Q: What is the target, and where does the binder sit?

A: It is an EthD domain-containing protein from Sphingomonadaceae. The binder, a helical miniprotein of 63 residues, sits on a surface formed mostly by helices and loops. Every structure here, and every gain, loss or lack of change, is computed rather than measured.

Q: The target's sequence is: MPAVPSVLIFLKRKPGLSQAEFRAYYEDHHVPLCMRYMAGPQRYVRHYLESGPEDANRPFDVITELGFASAAMRDAVLDALRRDALPAEVIADEHRLFDRSRSRAVAVSDHATDLVPGEVARHG

The starting binder, our first parent, is: DRRARRRRLLRKIRIDTRAFISLGRFVAAIIKQDPGADPDAMAKLKDANAELLRDIKRYKRQL

Here is the predicted structure of the unmutated complex.
Amino acid sequence: MPAVPSVLIFLKRKPGLSQAEFRAYYEDHHVPLCMRYMAGPQRYVRHYLESGPEDANRPFDVITELGFASAAMRDAVLDALRRDALPAEVIADEHRLFDRSRSRAVAVSDHATDLVPGEVARHG
Amino acid sequence: DRRARRRRLLRKIRIDTRAFISLGRFVAAIIKQDPGADPDAMAKLKDANAELLRDIKRYKRQL
């Protein structure tokens, strides 16, 4: 199966925000703002890292996944992200939410292995 | 069968049309702010959108 054209964006919260404040702002404000420009993306997923003993040493707090209709569209949007060619109000909101010096974006392709169900028995 | 194929094509057209409109809004918002902003990035976005439009037209011809 062909891989879904995707970008992963590694993001660190702005200093002074707790993880809870960061997640609330991202979900409740930044996502709706971005959706005004991305009315029909295939995927827009935030993978928040679960809290753990290594929280203070993490280089990022969330991995945001964007899915696109084609590889050409993914590549063009990734180039725009890297060049900061984004709507002005999105950039302004990123300054309120992220440490933008820590942001990294990469194109990815998915490769999956089918696991044989039931070969590793589990019980609850 | 022809009905299942037609439904799949219509779904592809709908998805790609939404993506086309969305990317167009993205480009327009940037250009409104700064008409000369990063012409290489804008050209790549416009080229990707043109490719998407060609795909939409191709799917419509297959209906």
């Amino acid at each position: 199966m062909p891989a879904v054209p995707s970008v992963l964006i590694f993001l660190k919260r702005k200093p002074g925000l707790s993880q809870a404040e960061f997640r609330a702002y991202y979900e409740d404000h930044h996502v709706p703002l971005c959706m005004r420009y991305m009315a029909g993306p295939q995927r827009y997923v935030r993978h928040y890292l679960e809290s753990g003993p290594e929280d203070a040493n993490r280089p990022f707090d969330v991995i945001t996944e964007l899915g696109f209709a084609s590889a050409a569209m993914r590549d063009a949007v990734l180039d725009a992200l890297r060049r900061d060619a984004l709507p002005a109000e999105v950039i302004a909101d990123e300054h309120r939410l992220f440490d933008r010096s820590r942001s990294r974006a990469v194109a990815v392709s998915d490769h999956a292995t089918d696991l044989v169900p039931g070969e590793v028995a589990r019980h609850g | 069968d022809r009905r299942a194929r037609r439904r799949r094509l219509l779904r592809k057209i709908r998805i790609d049309t939404r993506a086309f409109i969305s990317l167009g809004r993205f480009v327009a918002a940037i250009i409104k702010q700064d008409p000369g902003a990063d012409p290489d990035a804008m050209a790549k976005l416009k080229d990707a959108n043109a490719e998407l439009l060609r795909d939409i037209k191709r799917y419509k011809r297959q209906l």

What happens to binding with L45G/E51R?

A: It is predicted to weaken. The parent's L45, in helix 2, rests against target A76 and V77, while its E51 grazes target A72. The variant cannot be placed reliably. Glycine removes a nonpolar side chain and can loosen a helix, but this step does not separate the two substitutions.

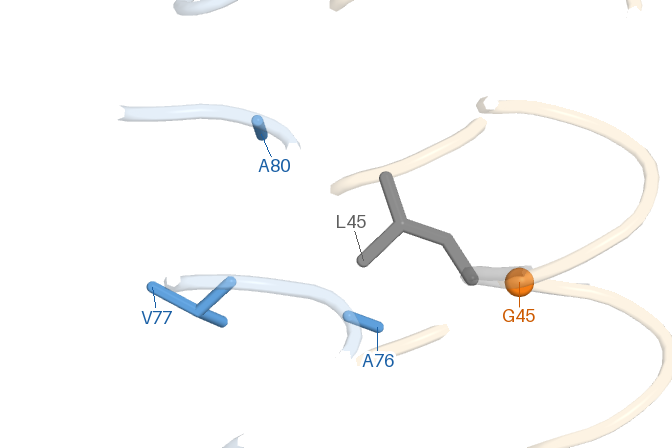
L45G beside target A76, V77 and A80, with the old side chain gray, the new one orange and target residues blue. In every panel, a dashed line is a polar contact in that particular model; some don't hold up in repeat predictions, and the text doesn't count them.

Q: Does I30W weaken or strengthen the binder's grip?

A: It weakens the predicted grip. Binder I30, in helix 1, nestles against target A85, L86 and P87. Tryptophan may be too bulky for that loop, though its own contacts are uncertain.

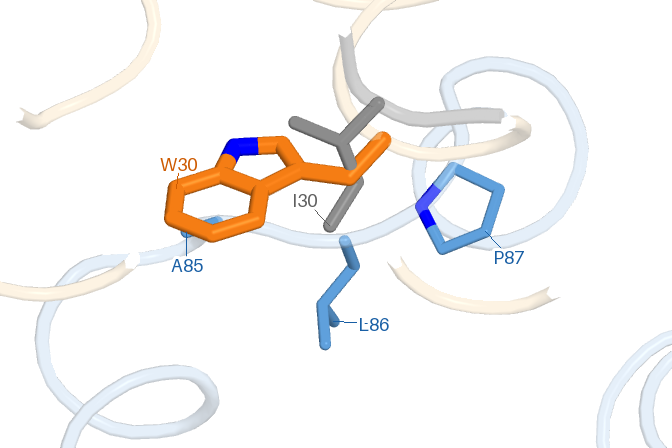
I30W laid onto the parent's pose, with target A85, L86 and P87.

Q: With A19F, would the complex be more or less stable?

A: Less stable, by prediction. The binder's small A19 lies against target M73. No dependable arrangement emerges with phenylalanine, perhaps because the ring lacks room.

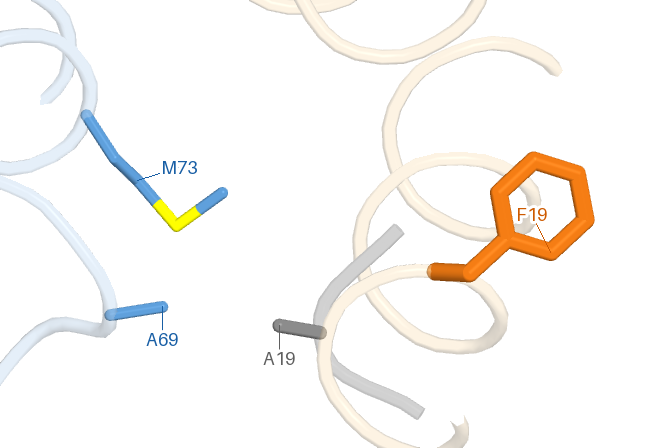
A19F laid onto the parent's pose, with target A69 and M73.

Q: What happens if we go with I30K?

A: Predicted binding gets weaker, and the binder's placement becomes unclear. Lysine brings a charge to where isoleucine meets the nonpolar target A85, L86 and P87. Taken with tryptophan, this suggests a preference for a medium-sized hydrophobic residue.

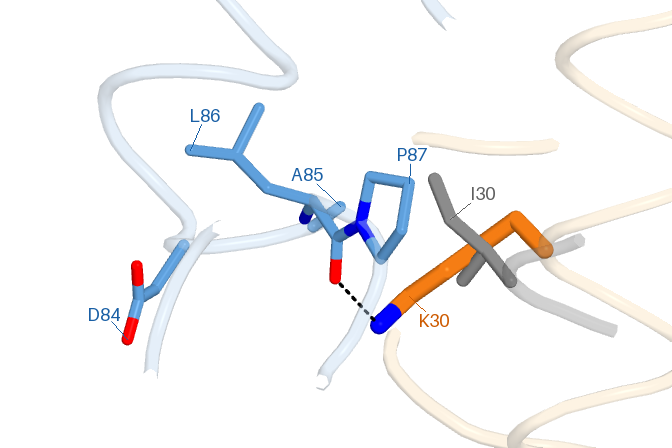
I30K with target D84, A85, L86 and P87.

Q: Does L45Y loosen or tighten the grip?

A: It loosens it in the model. Leucine's contact with target A76 and V77 has no trustworthy counterpart in the variant. Tyrosine's rigid ring and polar hydroxyl may suit that small nonpolar patch poorly.

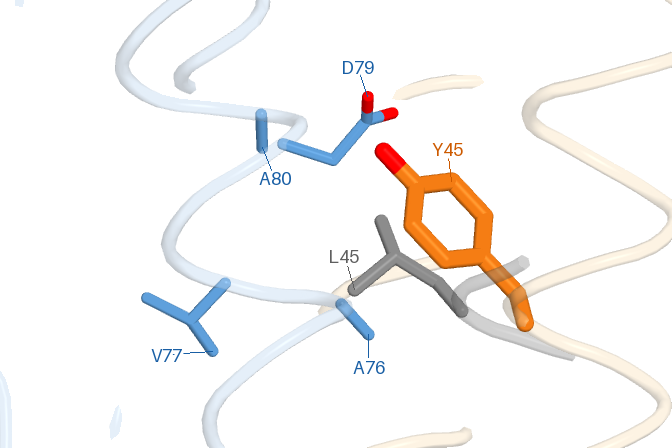
L45Y with target A76, V77, D79 and A80.

Q: Would D38E make the complex more or less stable?

A: Less stable, as computed. D38, in the binder's loop, forms a salt bridge with target R83. Glutamate keeps the charge but is one carbon longer, so reach or loop shape may matter. The variant's structure is too uncertain to say which.

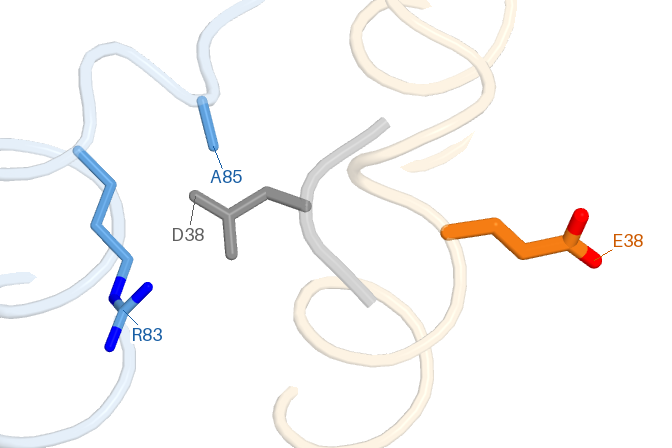
D38E laid onto the parent's pose, with target R83 and A85.

Q: What does D40G do to binding?

A: Very little; predicted binding is roughly unchanged. Binder D40 only brushes target R83, and glycine makes no lasting contact, so there seems little to lose. The parent keeps D40.

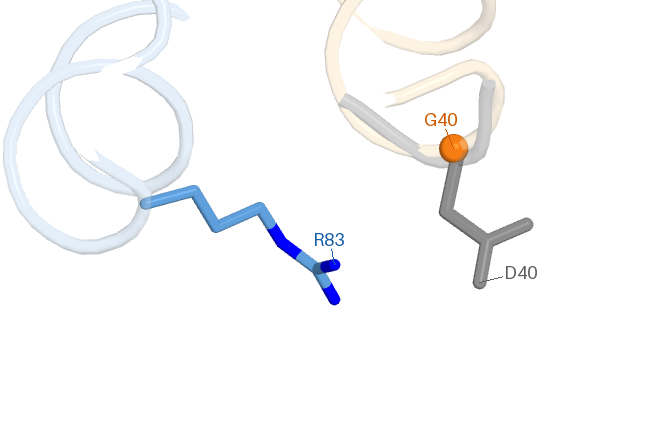
D40G with target R83.

Q: Does Q33L/D38S weaken or strengthen the hold on the target?

A: It is expected to weaken it. Binder Q33 leans on target A88 and hydrogen-bonds to its backbone, while binder D38 pairs with target R83. The new contacts are unresolved, but leucine's side chain cannot hydrogen-bond and serine has no charge. Either loss could be responsible.

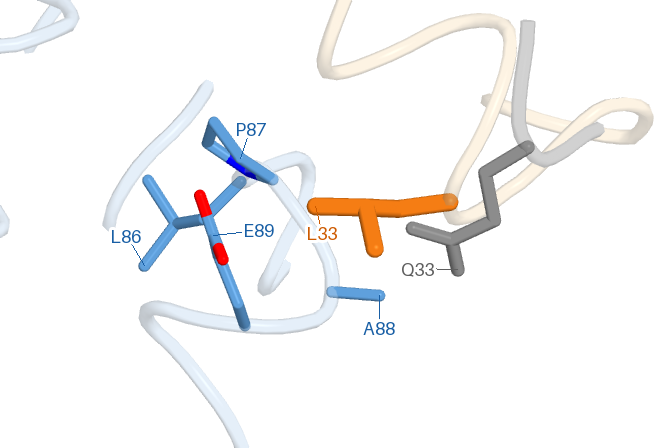
Q33L laid onto the parent's pose, with target L86, P87, A88 and E89.

Q: If S22M went in, would the complex be more or less stable?

A: Less stable, in the prediction. Binder S22 hydrogen-bonds to the backbone of target A39. Methionine gives no convincing bound arrangement, and its longer side chain may crowd that loop.

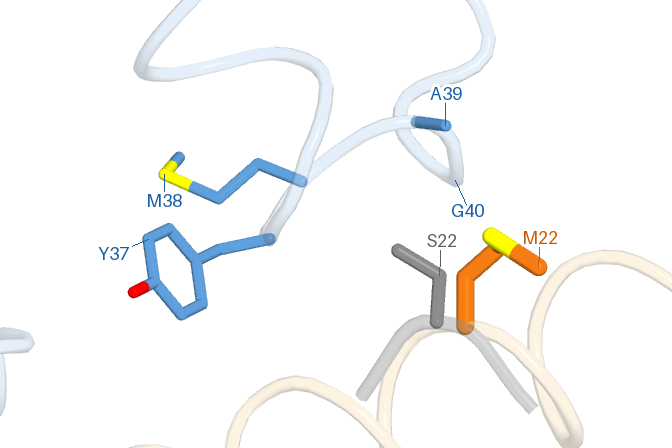
S22M with target Y37, M38, A39 and G40.

Q: How does binding respond to A41Y?

A: Computed binding weakens. Binder A41 lightly touches target D79, R83 and A85. Where tyrosine would settle is unclear, but the gap may be too narrow for it.

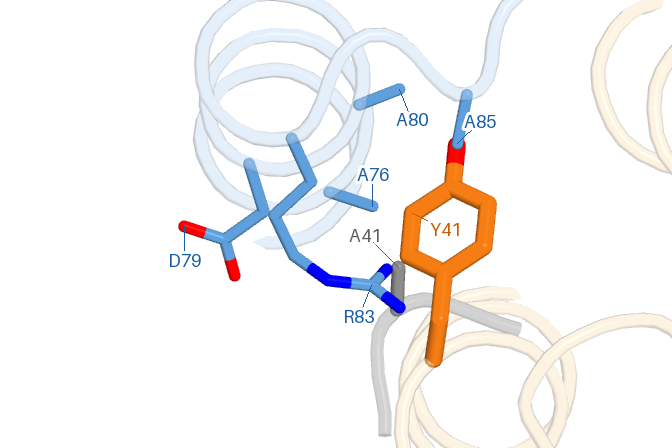
A41Y with target A76, D79, A80, R83 and A85.

Q: Is the grip weaker or stronger with D38L?

A: Weaker, as modelled, with no reliable placement. Leucine cannot form the salt bridge to target R83. Since glutamate also falls short, both the charge and the short length of aspartate seem to count.

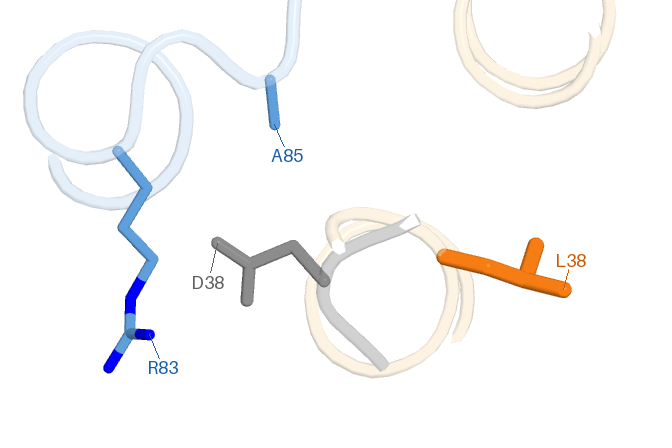
D38L laid onto the parent's pose, with target R83 and A85.

Q: Would L45W leave the complex more or less stable?

A: The prediction is less stable. Tryptophan is hydrophobic, but probably too large for leucine's place against target A76 and V77. Its contacts cannot be assigned.

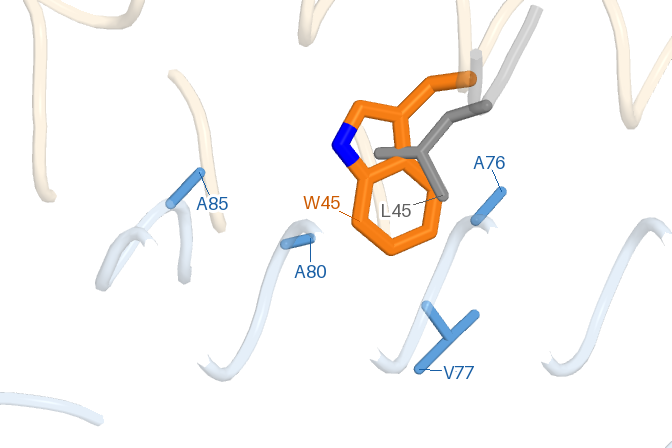
L45W laid onto the parent's pose, with target A76, V77, A80 and A85.

Q: What happens to binding with L45I?

A: It is predicted to weaken, and the bound geometry is in doubt. Isoleucine matches leucine's size but branches nearer the backbone and is less suited to helices. Together, the variants here suggest that target A76 and V77 favor leucine's particular shape.

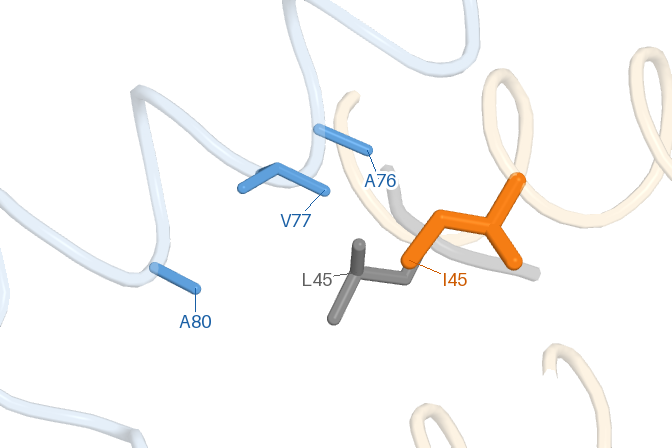
L45I with target A76, V77 and A80.

Q: Does V27I weaken or strengthen the grip?

A: It greatly strengthens the predicted grip. Neither residue at this position in binder helix 1 keeps in contact with the target, so contacts do not explain the gain. The extra carbon might improve packing within the binder and steady its neighboring F26 and I30. This variant becomes the parent.

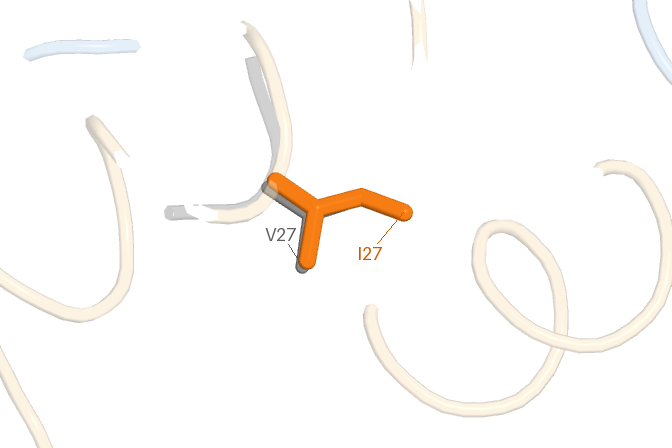
V27I, with no target residue close enough to be drawn.

Q: If I31E went into that parent, would the complex be more or less stable?

A: More stable, by computation. Binder position 31 has no persistent target contact before or after, so the cause is again unclear. Glutamate may simply suit a spot open to water. I31E is carried forward with V27I.

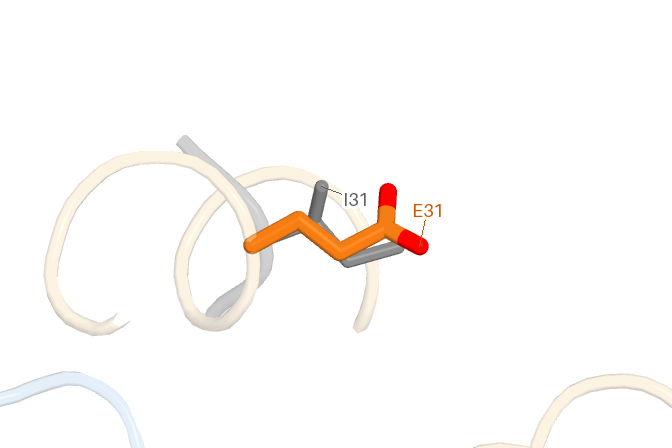
I31E, with no target residue close enough to be drawn.

Q: What happens to binding if we add S22G/D34N?

A: Predicted binding improves. In this parent, S22 hydrogen-bonds to the backbone of target Y37 and A39, whereas glycine only skims those residues and G40. In the binder's loop, D34 has no regular partner on the target, but asparagine hydrogen-bonds to the backbone of target D84 and L86. Binder R18 also gains a hydrogen bond to the backbone of target P41.

Asparagine's amide can donate hydrogen bonds that aspartate cannot, and glycine may allow a closer approach. Neither substitution can be credited alone, and both are kept.

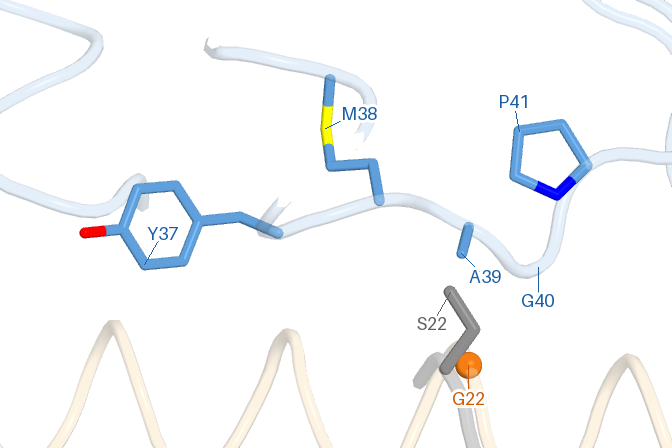
S22G with target Y37, M38, A39, G40 and P41.

Q: Which design ranks highest overall?

A: S22G/V27I/I31E/D34N, which is predicted to bind far better than the start and has a confidently modelled interface: DRRARRRRLLRKIRIDTRAFIGLGRFIAAIEKQNPGADPDAMAKLKDANAELLRDIKRYKRQL

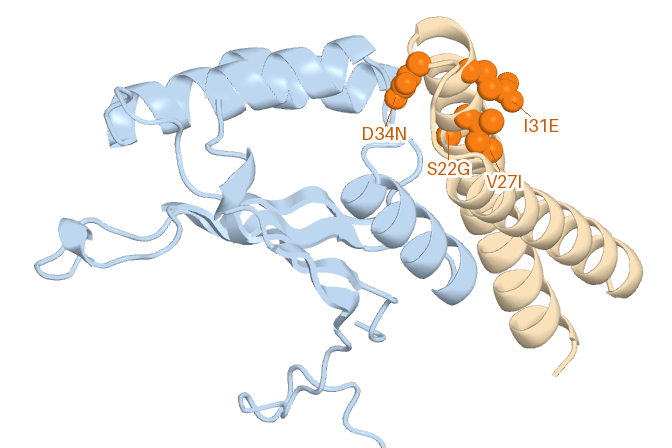
The whole final complex, with the target pale blue, the binder pale orange and side chains that differ from the start as orange spheres.

Q: What does this target want from a binder?

A: The predictions favor a closely fitted nonpolar center. Binder A19 and L23 meet target M73, binder F26 and I30 cover the target's loop around L86 and P87, and binder L45 lies on target A76, V77 and A80.

Around it they favor polar partners. Binder R18, Q33 and N34 hydrogen-bond to the target's backbone, while binder D38 and K44 form salt bridges with target R83 and D79, respectively. Away from direct contact, they prefer isoleucine at binder position 27, strongly, and glutamate at 31.

They disfavor bulk at binder positions 19, 22 and 41, tryptophan or lysine at 30, and replacing D38 or L45, even with residues as similar as glutamate and isoleucine.